Researcher: This site mixes aromatic and aliphatic side chains with glutamates and arginines, so a binder has to cover greasy surface without stranding charges. The target is a bacterial GIY-YIG domain-containing protein, possibly just one domain of it, and the binder is a nanobody.

Target sequence: MKGYVYILASKRNGTLYTGVTRDLPRRLLEHQNDLTPGFTSRYGVKTLVWFEEFDLLTSAITREKTMKKWPRKWKLNLIEELNPEWEDISHHLHGL

Starting nanobody: EVQLVESGGGLVQAGGSLRLFCAASGFTFSSSTMAWLRQAPGKRREWVALITARGLISYAKSVKDRFTISRDNAKNTVSLQMNSLKPEDTAIYFCAKRNTSPDGSTVSWGQGTQVTVSS

Computed backbone of the complex, before any changes:
Amino acid sequence: MKGYVYILASKRNGTLYTGVTRDLPRRLLEHQNDLTPGFTSRYGVKTLVWFEEFDLLTSAITREKTMKKWPRKWKLNLIEELNPEWEDISHHLHGL
Amino acid sequence: EVQLVESGGGLVQAGGSLRLFCAASGFTFSSSTMAWLRQAPGKRREWVALITARGLISYAKSVKDRFTISRDNAKNTVSLQMNSLKPEDTAIYFCAKRNTSPDGSTVSWGQGTQVTVSS
């Protein structure tokens, strides 16, 4: 059972949210449509800027817990490695 | 050792098409997330497309509906079909592979292939 760890941002170098899911396209729709009330909906943290795929959901959960404890700078470096312009990489997520 | 070798770049007229290829070796390709990025002169490297091992695909907004990423796990290749090319697509295109490590993710890069789109 696969899993995804992801980071949402409010804007370039903005507020970050780290999450985990087994269904990334569906979870992003929930965030974008404010279907899950809470931090991301209150602060407008909806832009997907990074994700990682894992073969096991349990591995993704462990990774997400670790990343939530990271200094902000480590998350910024992670994002900028493949996405230095902080583009919304959720466009046209498909194939699942 | 991870090796990524891009090919298929060249000079093309605006409105034309090119297909880029990335030959991969030195890692388990079928379990790896692969990406294409590009860098124009004087600009920062930017996102183009990504494909995961399970086939989840993501495109930059600027290339939506014009570019198609695909992978062939039997040949250890990732491809980028580029249609309706514009002068602003002119850049060096890089194949990239995400590495996973206990303390973070790193990225391996190819040497890049030049795409030049004339107006």

Modeller: All effects on binding here are predictions drawn from computed structures, and neither effects nor structures are measured. Numbering runs sequentially along each chain, without an antibody scheme. Each variant is compared with the parent sequence, the best design so far.

Researcher: What does L56V do in the nanobody's CDR2?

Modeller: It is expected to hurt badly. Binder L56 nestles against target Y4, P25, F51, L93 and L96, whereas valine yields no reliable binding pose. Its shorter side chain, branched beside the backbone, probably fits this hydrophobic patch poorly.

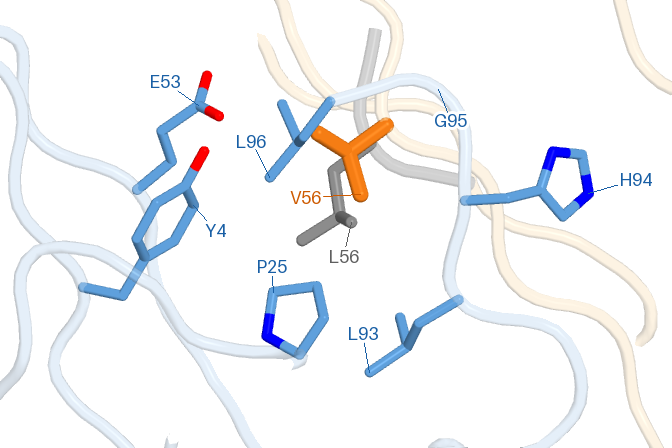
L56V laid onto the parent's pose, with the old side chain gray, the new one orange, and target residues including Y4, P25 and L93 blue. Dashes in these pictures mark polar contacts in a single prediction; the text counts only contacts that most of the models share.

Researcher: And I57T next door?

Modeller: Little change is expected, so isoleucine stays. Threonine gives up packing against target H94 but keeps the backbone-to-backbone hydrogen bond with it, suggesting that the main chain matters more here.

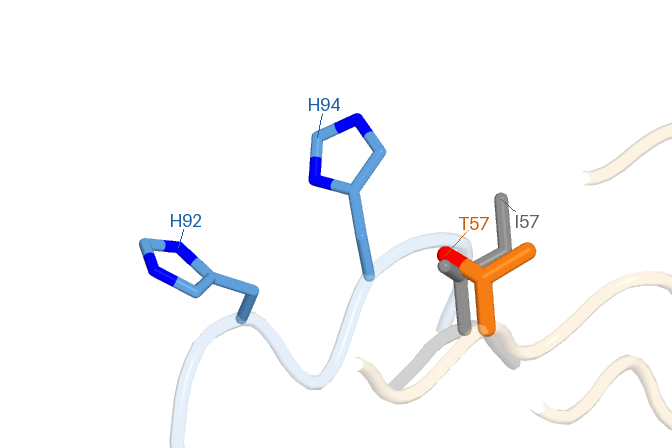
I57T beside target H92 and H94.

Researcher: What about I57L+P102D, which also alters CDR3?

Modeller: That pair is expected to hurt. Binder L57 likewise keeps only the backbone bond to target H94, while binder position 102 merely grazes target R63 before and after. The contacts don't explain the decline, and neither mutation can be singled out.

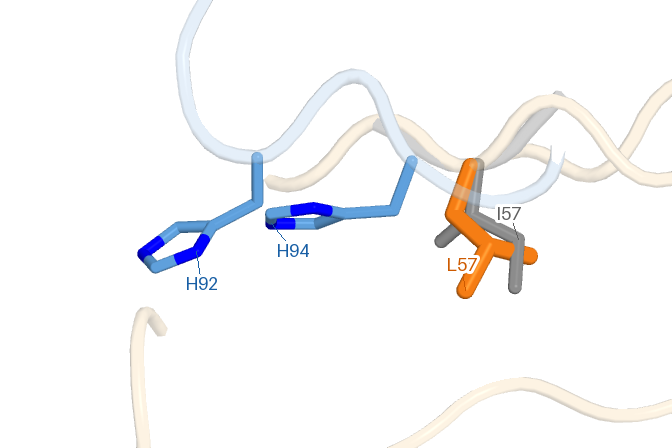
I57L with target H92 and H94.

Researcher: How does S105L fare?

Modeller: Expect it to hurt severely. Binder S105 in CDR3 hydrogen-bonds to target E52 and R63, and with leucine the complex cannot be placed with confidence. A bulkier, nonpolar group plausibly sits badly beside those charges.

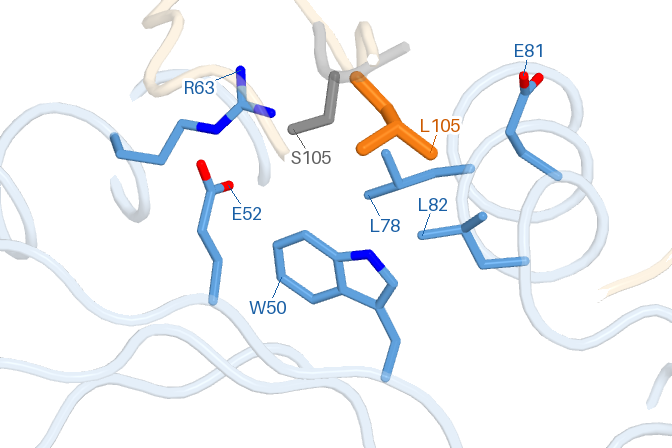
S105L among target E52, R63 and L78.

Researcher: What happens with L56I?

Modeller: This too is expected to hurt greatly. Leucine's packing around target F51 and L93 gives way to an uncertain pose. Isoleucine has the same size and similar greasiness, so the position of the branch is the likely problem.

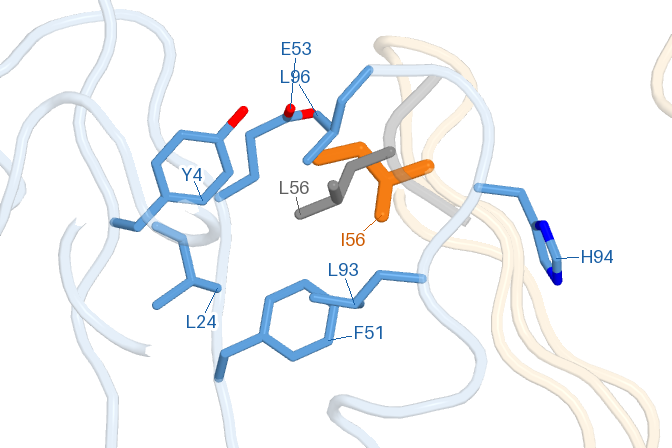
L56I near target Y4, F51 and L93.

Researcher: And A53P in CDR2?

Modeller: It is expected to neither help nor hurt, and the parent sequence stands. Proline, lacking an amide hydrogen, loses alanine's backbone bond to target E53. New packing of binder S58 on target F51, and binder R98 on target E52, may offset this and polar losses elsewhere.

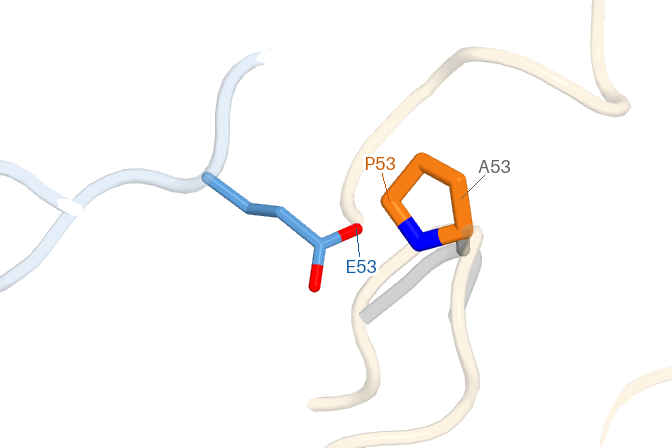
A53P next to target E53.

Researcher: What does T106Y do in CDR3?

Modeller: Tyrosine is expected to hurt a great deal. Binder T106 hardly reaches target E81, yet the variant has no dependable pose. The ring might crowd the loop, but the contacts offer no clear cause.

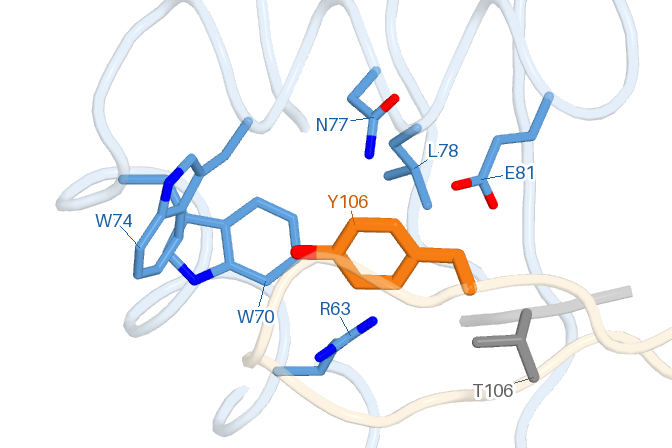
T106Y with target W74, N77 and E81.

Researcher: How about T52N?

Modeller: That mutation is expected to hurt sharply. Binder T52 in CDR2 rests against target F51 and E53 and hydrogen-bonds to the latter, while asparagine leaves the binding mode unresolved. Threonine's compact pairing of methyl and hydroxyl seems suited to this half-greasy, half-polar spot.

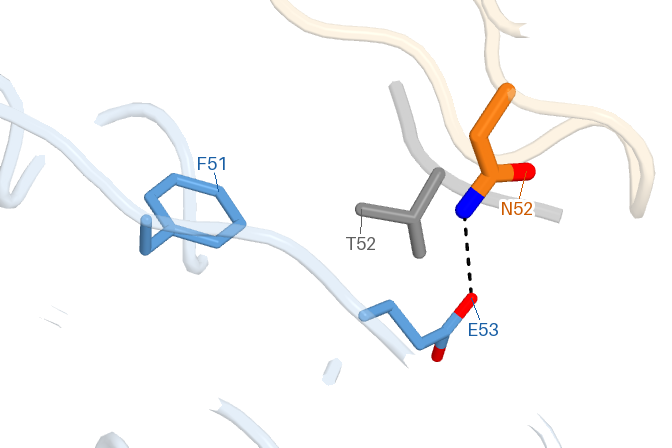
T52N beside target F51 and E53.

Researcher: And G104I+T106N?

Modeller: No real difference is expected, so neither is kept. Binder G104 only skims target R63, whereas isoleucine lies against target W70 and W74. Binder position 106 remains at the fringe of target E81. Added hydrophobic contact need not improve a design.

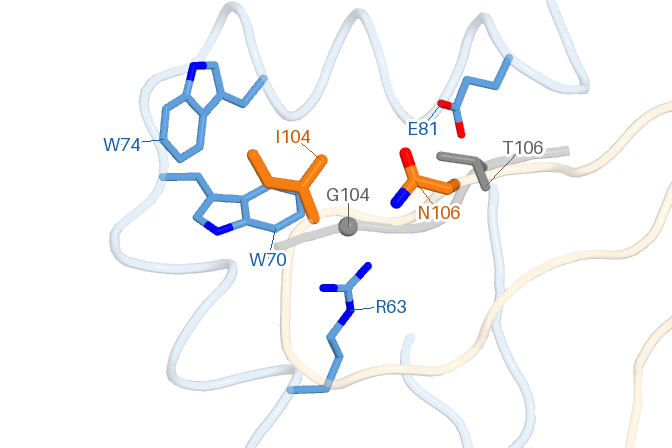
G104I+T106N with target R63, W70, W74 and E81.

Researcher: What about A53P+Y59N?

Modeller: Together they are expected to help, and this becomes the parent sequence. Binder position 59 in CDR2 exchanges a backbone bond with target H91 for packing against target H92, while proline again loses the bond to target E53. Since A53P alone is neutral, the gain appears to need Y59N, possibly in cooperation with proline. The smaller residue may settle better against this target loop.

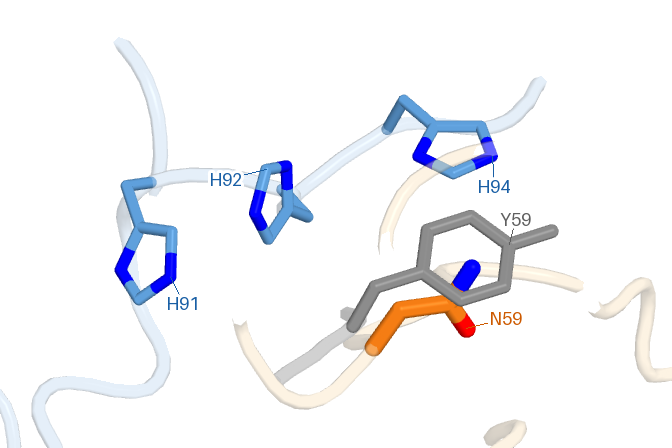
Y59N near target H91, H92 and H94.

Researcher: How does L56I behave in this background?

Modeller: Again it is expected to hurt badly. Leucine here contacts target Y4, F51 and L93, and isoleucine gives no trustworthy pose. The apparent shape preference survives the nearby mutations.

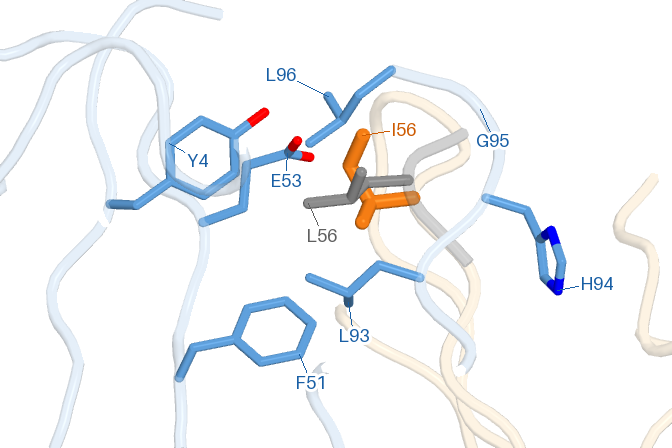
L56I among target Y4, F51, L93 and L96.

Researcher: What does R54G do?

Modeller: It is expected to help and is carried forward. Glycine drops arginine's packing against target K2 and E53 but retains the backbone bond to E53, and binder G104 gains a backbone bond to target R63. Glycine may ease the CDR2 turn beside the proline, or remove an unwelcome positive charge near target K2.

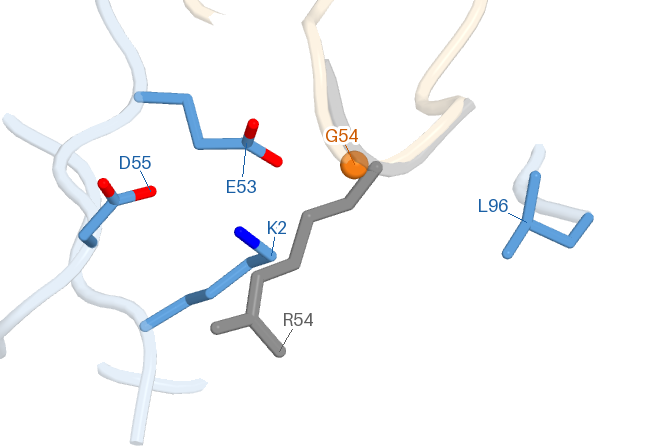
R54G with target K2, E53 and D55.

Researcher: And T52Y+G104F?

Modeller: The combination is expected to hurt severely. In the parent sequence, binder T52 bonds to target E53 and binder G104 to target R63; with both rings, no convincing pose emerges. Crowding is plausible, though either mutation could be responsible.

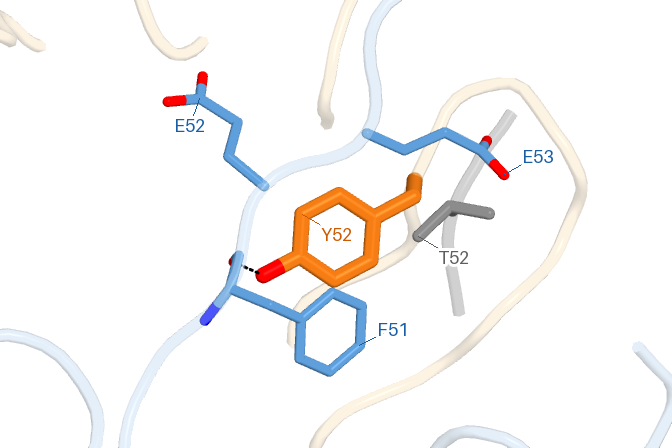
T52Y beside target F51, E52 and E53.

Researcher: How does R98Q fare in CDR3?

Modeller: Glutamine is expected to help, so it joins the parent sequence. It preserves the hydrogen bond to the backbone of target F51, while its packing shifts from target E52 to L82. A shorter, neutral side chain may suit this hydrophobic edge better than a charged one.

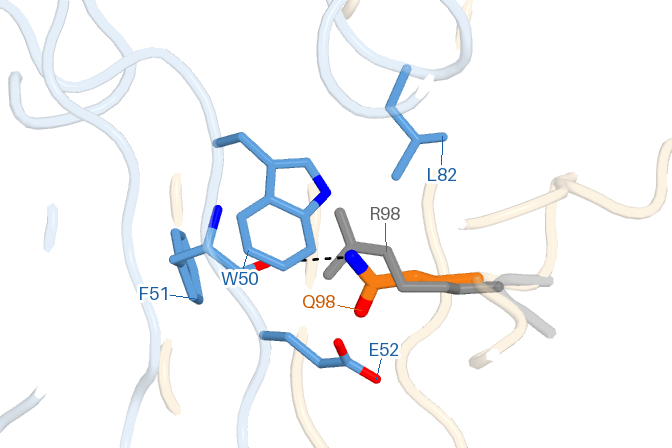
R98Q among target W50, F51, E52 and L82.

Researcher: What about G55Y+S105D?

Modeller: This variant is expected to hurt greatly. Binder Y55 packs against target L96, where glycine only brushed target H94 and G95. Binder D105 keeps serine's current contact with target L78 and forms a salt bridge to target R63, but also approaches the negative target E52. Repulsion may outweigh the bridge, or CDR2 may need its glycine; the pair doesn't separate these possibilities.

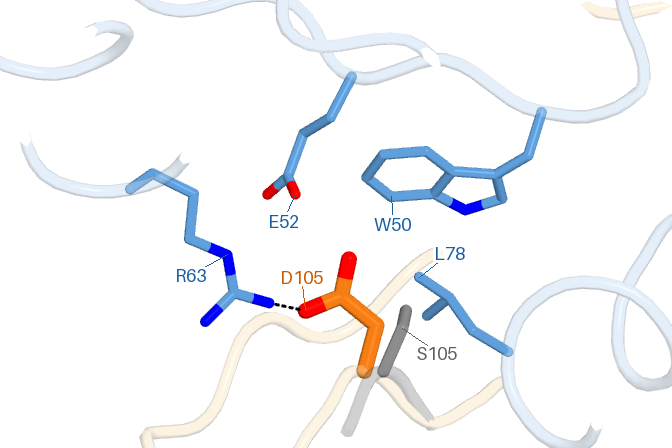
S105D with target E52, R63 and L78.

Researcher: And S58R in CDR2?

Modeller: Arginine is expected to hurt a lot. It keeps serine's contact with target F51 and bond to the backbone of target I89, and adds packing against target I89 and L93. However, binder L56 loses target L93, suggesting that the long, charged side chain intrudes on leucine's hydrophobic patch.

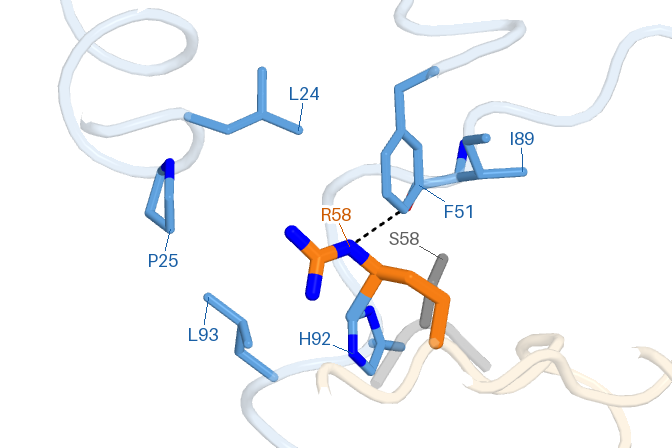
S58R near target F51, I89 and L93.

Researcher: What does L56T do?

Modeller: It is expected to hurt. Threonine still touches target F51 and L96 and adds a hydrogen bond to target E53, but loses target Y4, L93 and H94. Like valine and isoleucine, it branches beside the backbone and probably cannot follow leucine's contour, though the new bond may soften the cost.

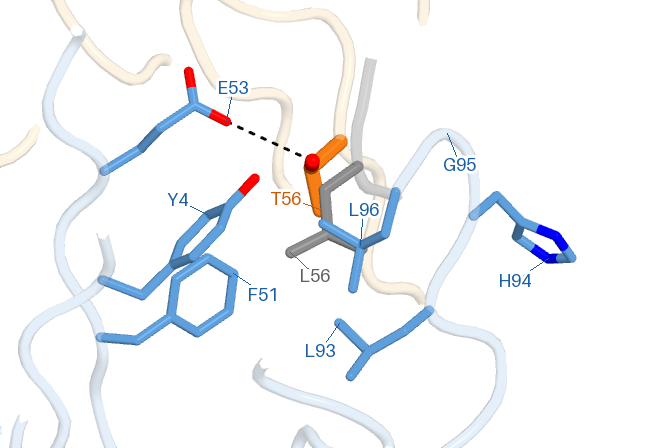
L56T with target Y4, F51, E53 and L96.

Researcher: How about A35Y in CDR1?

Modeller: This mutation is expected to help and is retained. Alanine scarcely reaches target L82, whereas tyrosine lies against it, probably filling spare space. Binder L50 and S58 also gain packing with target I89, although binder Q98 loses its bond to the backbone of target F51.

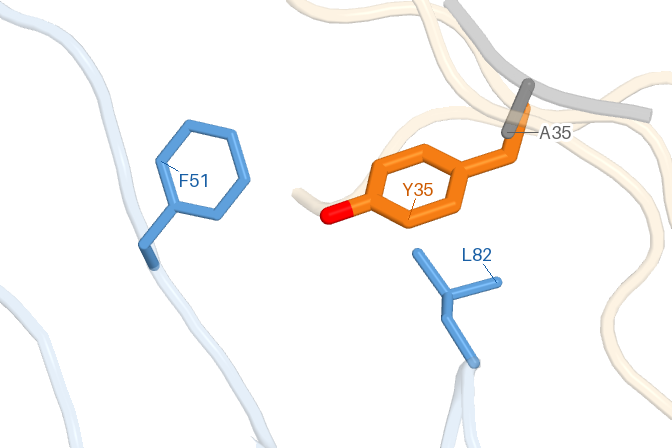
A35Y beside target F51 and L82.

Researcher: And D103I in CDR3?

Modeller: It is expected to leave binding much the same, so aspartate stays. Isoleucine turns a glancing contact with target W74 into real packing, but as with G104I+T106N, covering that tryptophan brings no evident benefit.

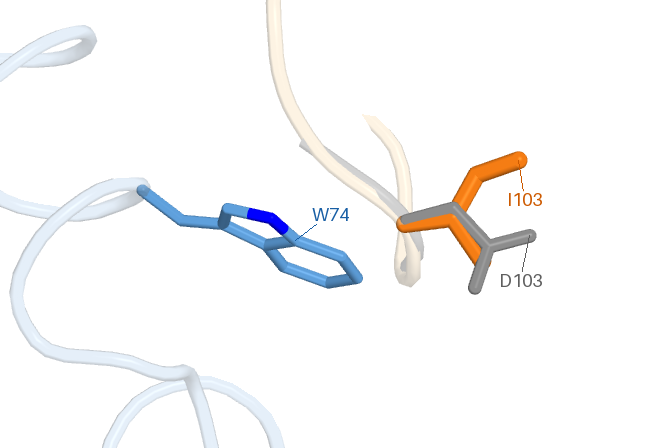
D103I next to target W74.

Researcher: Which design comes out best overall?

Modeller: The one carrying A35Y+A53P+R54G+Y59N+R98Q. Together these mutations are expected to help greatly relative to the start, and the interface is predicted with confidence.

Final nanobody: EVQLVESGGGLVQAGGSLRLFCAASGFTFSSSTMYWLRQAPGKRREWVALITPGGLISNAKSVKDRFTISRDNAKNTVSLQMNSLKPEDTAIYFCAKQNTSPDGSTVSWGQGTQVTVSS

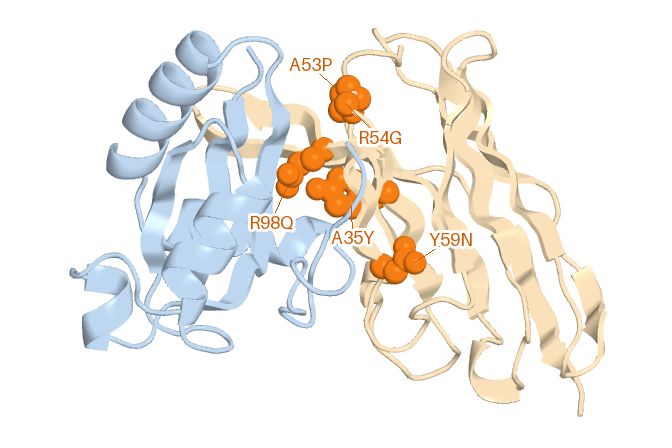
The final complex, with the target pale blue, the binder pale orange, and side chains that differ from the start as orange spheres.

Researcher: So what does this target want from a binder?

Modeller: The predictions favor close-fitting cover for two hydrophobic areas. Binder W47, L50 and L56 cover the region of target F51, I89 and L93, with leucine preferred over every alternative tried at 56. Binder Y35, L37, Q98, V107 and W109 surround target L82, where an aromatic ring at 35 and a neutral amide at 98 are favored.

Around those areas, they favor compact residues and backbone hydrogen bonds. Binder T52 and G54 meet target E53, binder I57 and S58 bond to the backbone of the target's C-terminal loop, and binder S105 ends up bonded to target E81. Asparagine is favored at binder position 59, at least alongside P53.

On the binder, the predictions argue against branching beside the backbone at 56, asparagine at 52, arginine at 58, leucine at 105 and tyrosine at 106. Rings at 52, 55 and 104 and aspartate at 105 are suspect, though only from paired mutations. Extra hydrophobic contact with target W70 and W74 shows no predicted advantage.